User: A methionine lies among phenylalanines on a helical face of this STAS/SEC14 domain-containing protein from Flavobacteriaceae. How does a minibinder fit there?

The target is MPNKIEHTVYPEYIEITMYGTILPSVEKAEALQRWSKILDLCKKENRKKVLAVSHFEGVYQIDTSFNLVENAGKLGWDHSYKLALVVEDKERFLRLMFIETAMIQYGYEMKLFDKKRAAIKWLLE

The starting binder is MEELLKRIEALEKKILEYYKEHNLDLKKVFEDPDLKELKKLMKKYIKKRRKKKKKKKKKKKKKR

The two are predicted to dock like this:
């Protein structure tokens, strides 16, 4: 399945659903490009609360996860954004805990969930 | 730096294999002592990566 981003705008947040497969040779560039597109959508729709649902197959190398977090500010992801990331797969969830840990260390508001309902509840608190 | 990354990857693999083998709840993963160690190692690795910003330090006060 080719990489795809879908979005739905709600009164208080934007929902972004992501599909694709992680390809090791290009994963850093792909991740930066994809999250740049996500941020552009957030700006266009004037939403700072983001529900991201990931159906990506595969897992990033740890270095790729770091590179993404280290560049979040350059993409325009500032500390006013609140991100709930939903991942149901156990392997991807464990690896994404690394991203969550790094994001918090950089002062960003982000939390990882395995269920969409819980993520929405947290996001709207 | 490279040794720390290897330890992180090994511990992550150990945790994942254990929980997959036993079909365990992700909630229990959050309480696992090995996960606490993994988070500790990840924080140490993050600190070391931020230290790599030395190139910024090298130029910080030499700019005129």

Advisor: Its helices lie against that oily, charge-rimmed face. All structures and rankings here come from computation, not from measured affinities. Each trial changes the incumbent, the best design so far. Changed residues are always the binder's, and the partners they touch are the target's.

User: What about phenylalanine in place of Leu24, whose backbone hydrogen-bonds to Lys90?

Advisor: The ranking is essentially unchanged, so the incumbent stays. The variant has no reliable pose, but a backbone bond plausibly tolerates different side chains.

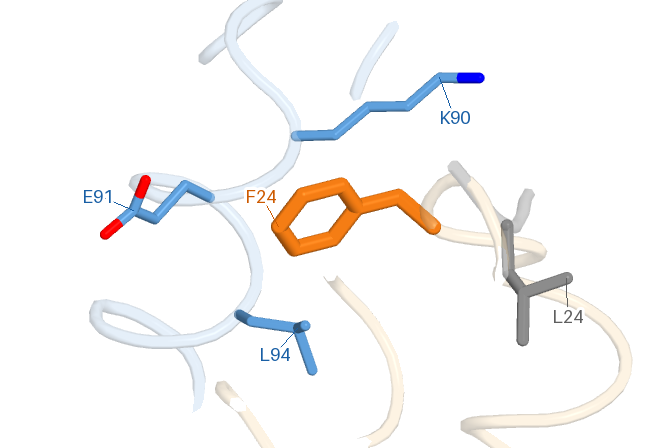
Phenylalanine in place of Leu24 near Lys90, with the old side chain gray, the new orange and target residues blue. These views use one predicted model apiece and draw its polar contacts as dashes; only those that persist from model to model count as bonds in the text.

User: Try glutamine in place of both Glu12 and Leu24, phenylalanine in place of Tyr45, and lysine in place of Arg50. Glu12 touches Leu94 and salt-bridges Arg95, Leu24 bonds to Lys90, Tyr45 meets Phe66, and Arg50 meets Tyr106.

Advisor: It ranks about level and is not kept. With the pose uncertain, the changes could be harmless or could offset one another.

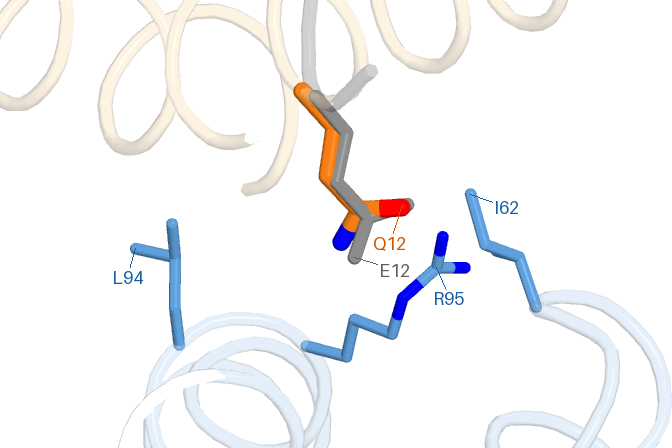
Glutamine in place of Glu12, near Leu94 and Arg95.

User: And glutamine in place of Glu12, tyrosine in place of Arg49, glutamate in place of Arg50, and alanine in place of Lys53? Arg49 salt-bridges Asp63 and Glu70 and touches Phe66; Lys53 has no steady partner.

Advisor: This is predicted to impair binding. No dependable pose emerges. Removing positive charge near the target's acidic residues may hurt, though no change is isolated.

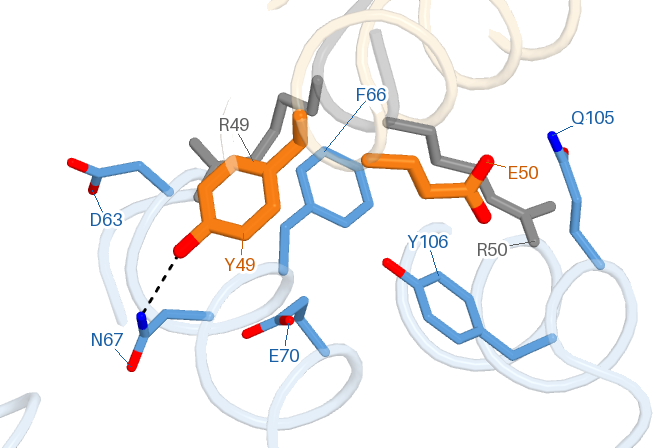
Tyrosine in place of Arg49 and glutamate in place of Arg50, near Asp63, Glu70 and Tyr106.

User: What of threonine in place of Leu35, which rests against Met97?

Advisor: Predicted affinity increases, making this the incumbent. Thr35 still touches Met97. Binder Leu26 gains Asp114, and binder Tyr45 and Ile46 gain Phe98, with Tyr45 leaving Phe66. The smaller side chain may let the helices settle differently.

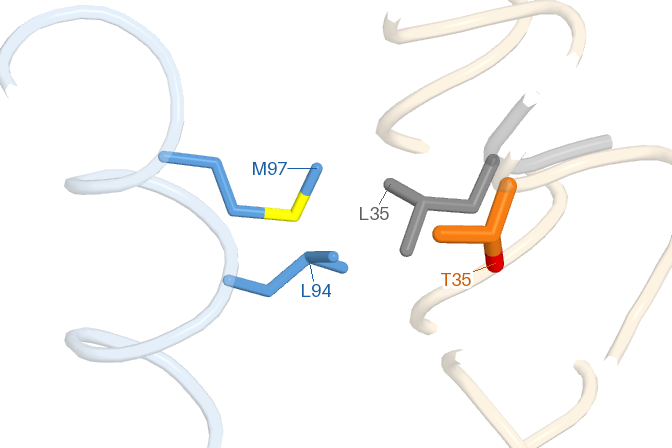
Threonine in place of Leu35, beside Leu94 and Met97.

User: Glycine in place of Asn23, a loop residue with no steady contact in the incumbent?

Advisor: It ranks worse, with an uncertain pose. Contacts don't explain this; glycine may loosen the loop.

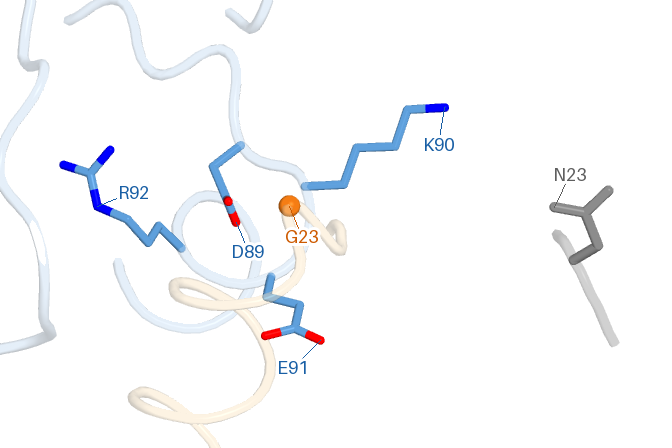
Glycine in place of Asn23, overlaid on the earlier design's pose near Lys90 and Glu91.

User: Phenylalanine in place of Arg49, which pairs with Asp63 and Glu70 and leans on Phe66?

Advisor: That is inferior by the score. The pose is unresolved, but a ring cannot form salt bridges, a likely cost.

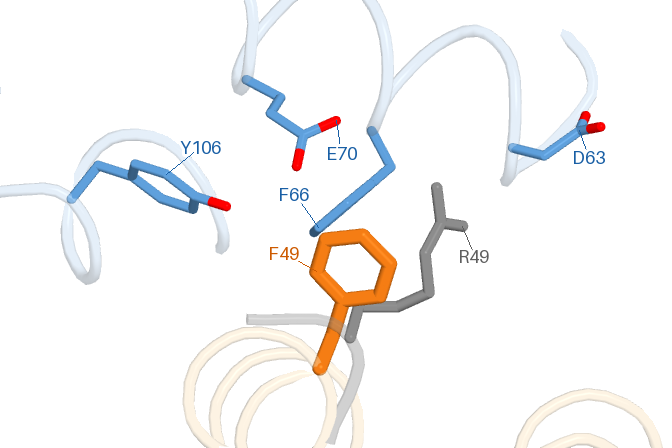
Phenylalanine in place of Arg49, near Asp63, Phe66 and Glu70.

User: Ile46 nestles among Phe66, Phe98, Thr101, Ala102 and Gln105. What does asparagine in its place do?

Advisor: It is predicted to diminish binding. There is no trustworthy pose, but a polar amide probably suits this largely oily patch poorly.

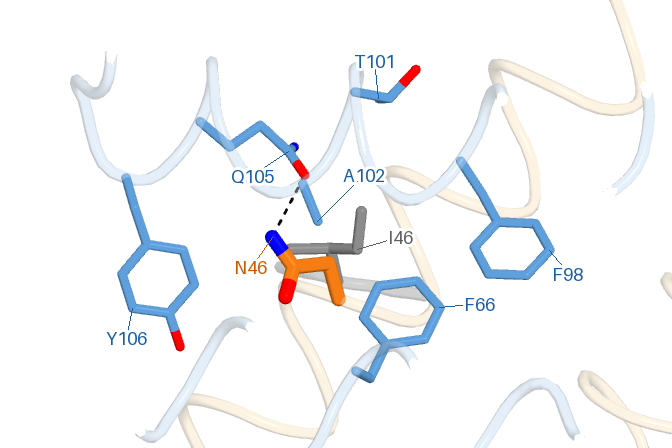
Asparagine in place of Ile46, near Phe66, Phe98 and Ala102.

User: Consider threonine in place of Arg50, which lies against Tyr106 and hydrogen-bonds to the Gln105 backbone.

Advisor: Predicted affinity decreases. The geometry is uncertain, though threonine is probably too short to preserve those contacts.

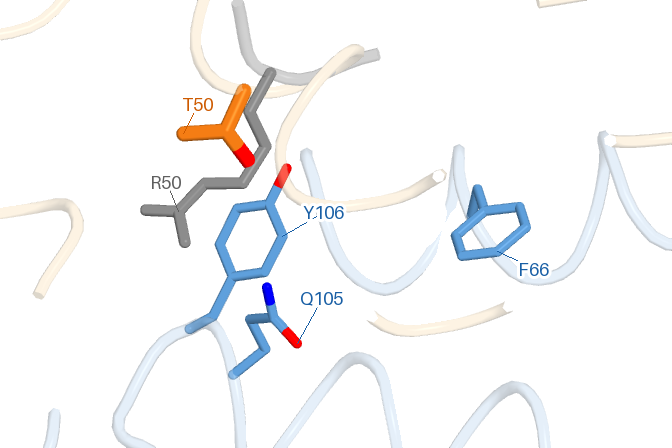
Threonine in place of Arg50, near Gln105 and Tyr106.

User: Valine in place of Leu26, which touches Lys90, Phe93 and Asp114?

Advisor: The variant ranks worse and lacks a reliable pose. Being a carbon smaller, valine may underfill the space.

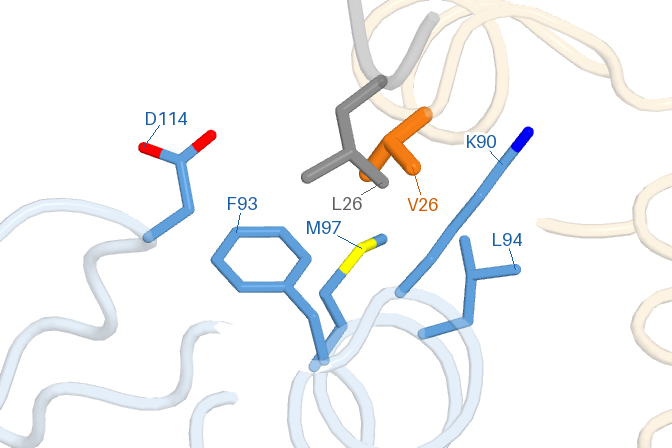
Valine in place of Leu26, near Lys90, Phe93 and Asp114.

User: What about aspartate in place of Arg50, the partner of Gln105 and Tyr106?

Advisor: It is predicted to impair binding, again without a clear pose. Aspartate is short and cannot donate arginine's hydrogen bond. Lysine's presence in a neutral combination also suggests that length and positive charge suit this position.

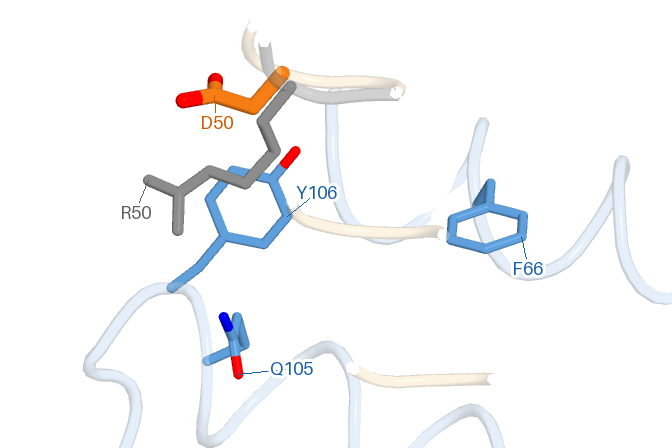
Aspartate in place of Arg50, near Phe66, Gln105 and Tyr106.

User: Take threonine in place of Asp25, isoleucine in place of Leu26, lysine in place of Arg49, and arginine in place of Lys57. Leu26 meets Lys90, Phe93 and Asp114; Arg49 meets Asp63, Phe66 and Glu70; the others have no steady partners.

Advisor: Together they are predicted to improve binding, and all enter the incumbent. Ile26 keeps leucine's partners. Lys49 retains Phe66 and the Asp63 salt bridge but loses Glu70, while binder Lys43 stops resting against Gln105. Thr25 and Arg57 make no steady contact. The contacts don't explain the gain, and no single change can be credited.

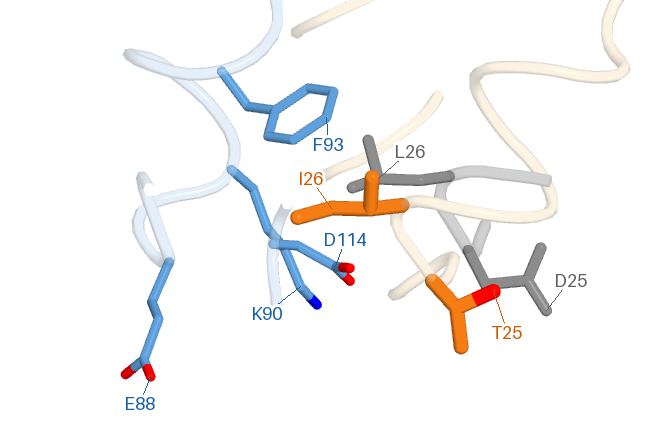
Isoleucine in place of Leu26 and threonine in place of Asp25, near Lys90, Phe93 and Asp114.

User: Valine in place of Phe30, which lies against Phe93 and Met97?

Advisor: Predicted affinity decreases sharply. Val30 keeps Met97 but loses Phe93. The binder's first helix rearranges its contacts, and its Leu24 loses the backbone bond to Lys90. The ring against Phe93 probably helps seat this region.

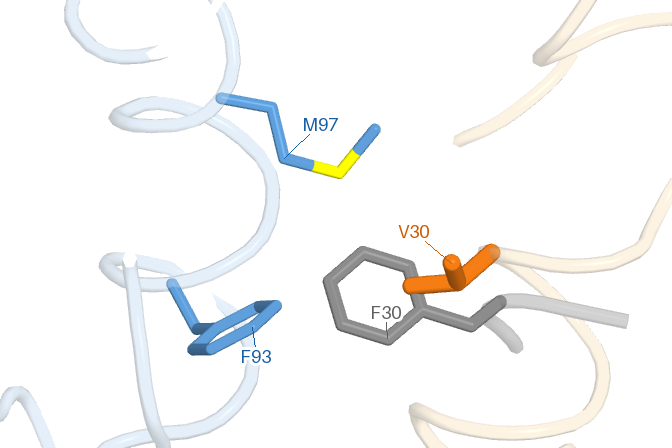
Valine in place of Phe30, beside Phe93 and Met97.

User: Methionine in place of Val29, which only grazes Leu94?

Advisor: This is predicted to boost binding greatly and becomes the incumbent. Met29 reaches Lys90, Phe93 and Leu94. Binder Glu12 gains a hydrogen bond to the Arg95 backbone, although binder Phe30 leaves Met97. The long, flexible, nonpolar side chain likely fills space that valine leaves empty.

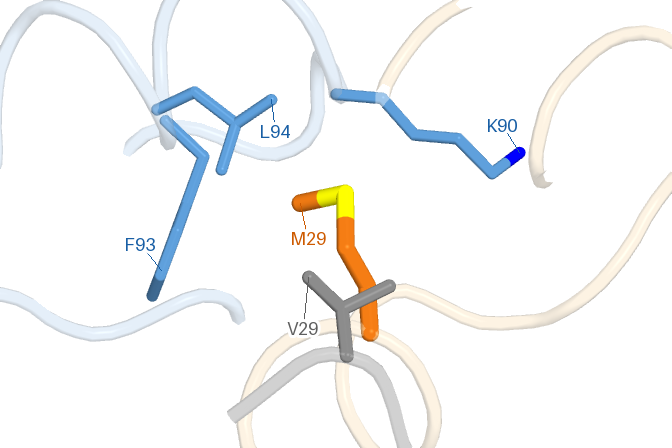
Methionine in place of Val29, near Lys90, Phe93 and Leu94.

User: Valine in place of Lys49, which salt-bridges Asp63 and touches Phe66?

Advisor: It is far inferior by the score. Val49 still touches Phe66, but the salt bridge is gone. Alongside the aromatic variants, this suggests that the position needs positive charge.

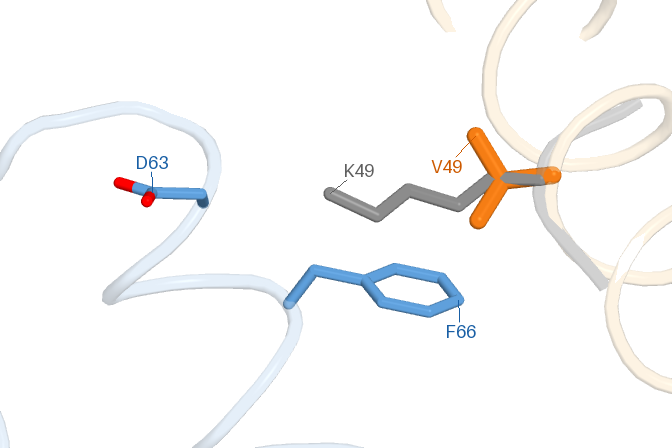
Valine in place of Lys49, beside Asp63 and Phe66.

User: Arginine in place of Lys43, which touches Thr101 and has a backbone hydrogen bond with Gln105?

Advisor: Predicted affinity holds about steady, so lysine stays. Arg43 keeps both contacts, suggesting that either long, basic side chain serves.

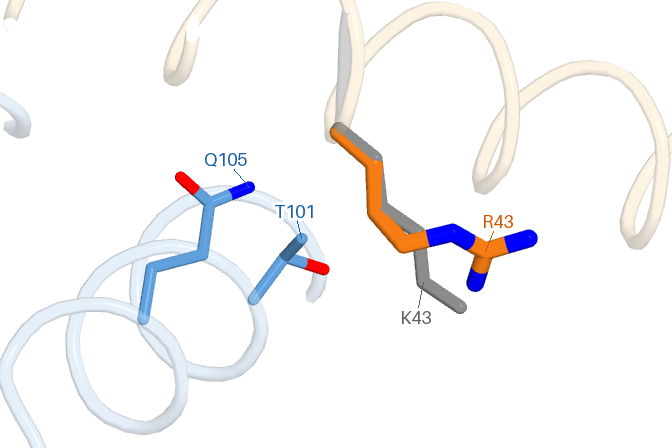
Arginine in place of Lys43, beside Thr101 and Gln105.

User: And methionine in place of Leu5, threonine in place of Ile15, isoleucine in place of Leu16, and histidine in place of Phe30? The old residues touch Ile62, Leu94, Lys90 with Glu91, and Phe93, respectively.

Advisor: The combination ranks worse. Met5, Thr15 and His30 keep their partners, while Ile16 trades Lys90 for Leu94. Elsewhere the binder gains contacts with Ile62, Asp89 and Leu94, but its Lys39 loses a salt bridge to Glu100. That loss, or greater polarity against Leu94 and Phe93, may be responsible; the changes cannot be separated.

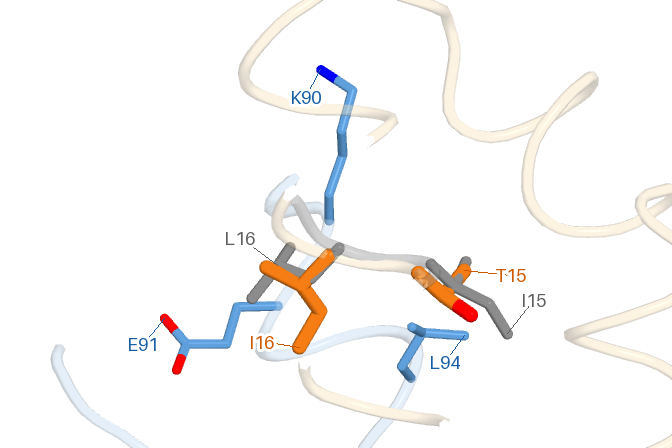
Isoleucine in place of Leu16 and threonine in place of Ile15, near Lys90, Glu91 and Leu94.

User: Which design is best overall?

Advisor: The incumbent carrying Thr25, Ile26, Met29, Thr35, Lys49 and Arg57. It ranks far better than the start, with a confidently predicted interface.

Its sequence is MEELLKRIEALEKKILEYYKEHNLTIKKMFEDPDTKELKKLMKKYIKKKRKKKKKKRKKKKKKR

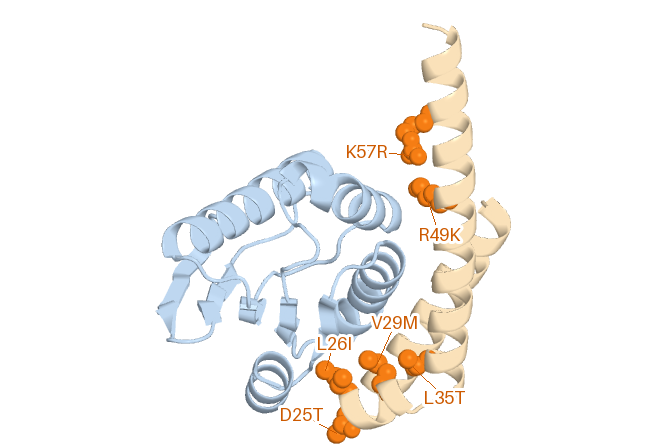
The final complex, with the target pale blue, the binder pale orange and side chains differing from the start as orange spheres.

User: What does this target want from a binder?

Advisor: The predictions favor nonpolar bulk around the target's Phe93 and Leu94: binder Met29, an aromatic ring at 30, and leucine or isoleucine at 26. They favor binder Ile46 against Phe98 and Ala102, and the smaller Thr35 beside Met97. At the rim, they favor a positive residue at binder position 49 for Asp63, and a long, basic one at 50 for Gln105 and Tyr106. In the final model, binder Glu12, Lys39 and Lys53 also pair with the target's Arg95, Glu100 and Glu70.

On the binder, the predictions argue against valine at 26 or 30, a polar amide at 46, uncharged residues at 49, short or acidic ones at 50, and glycine at 23.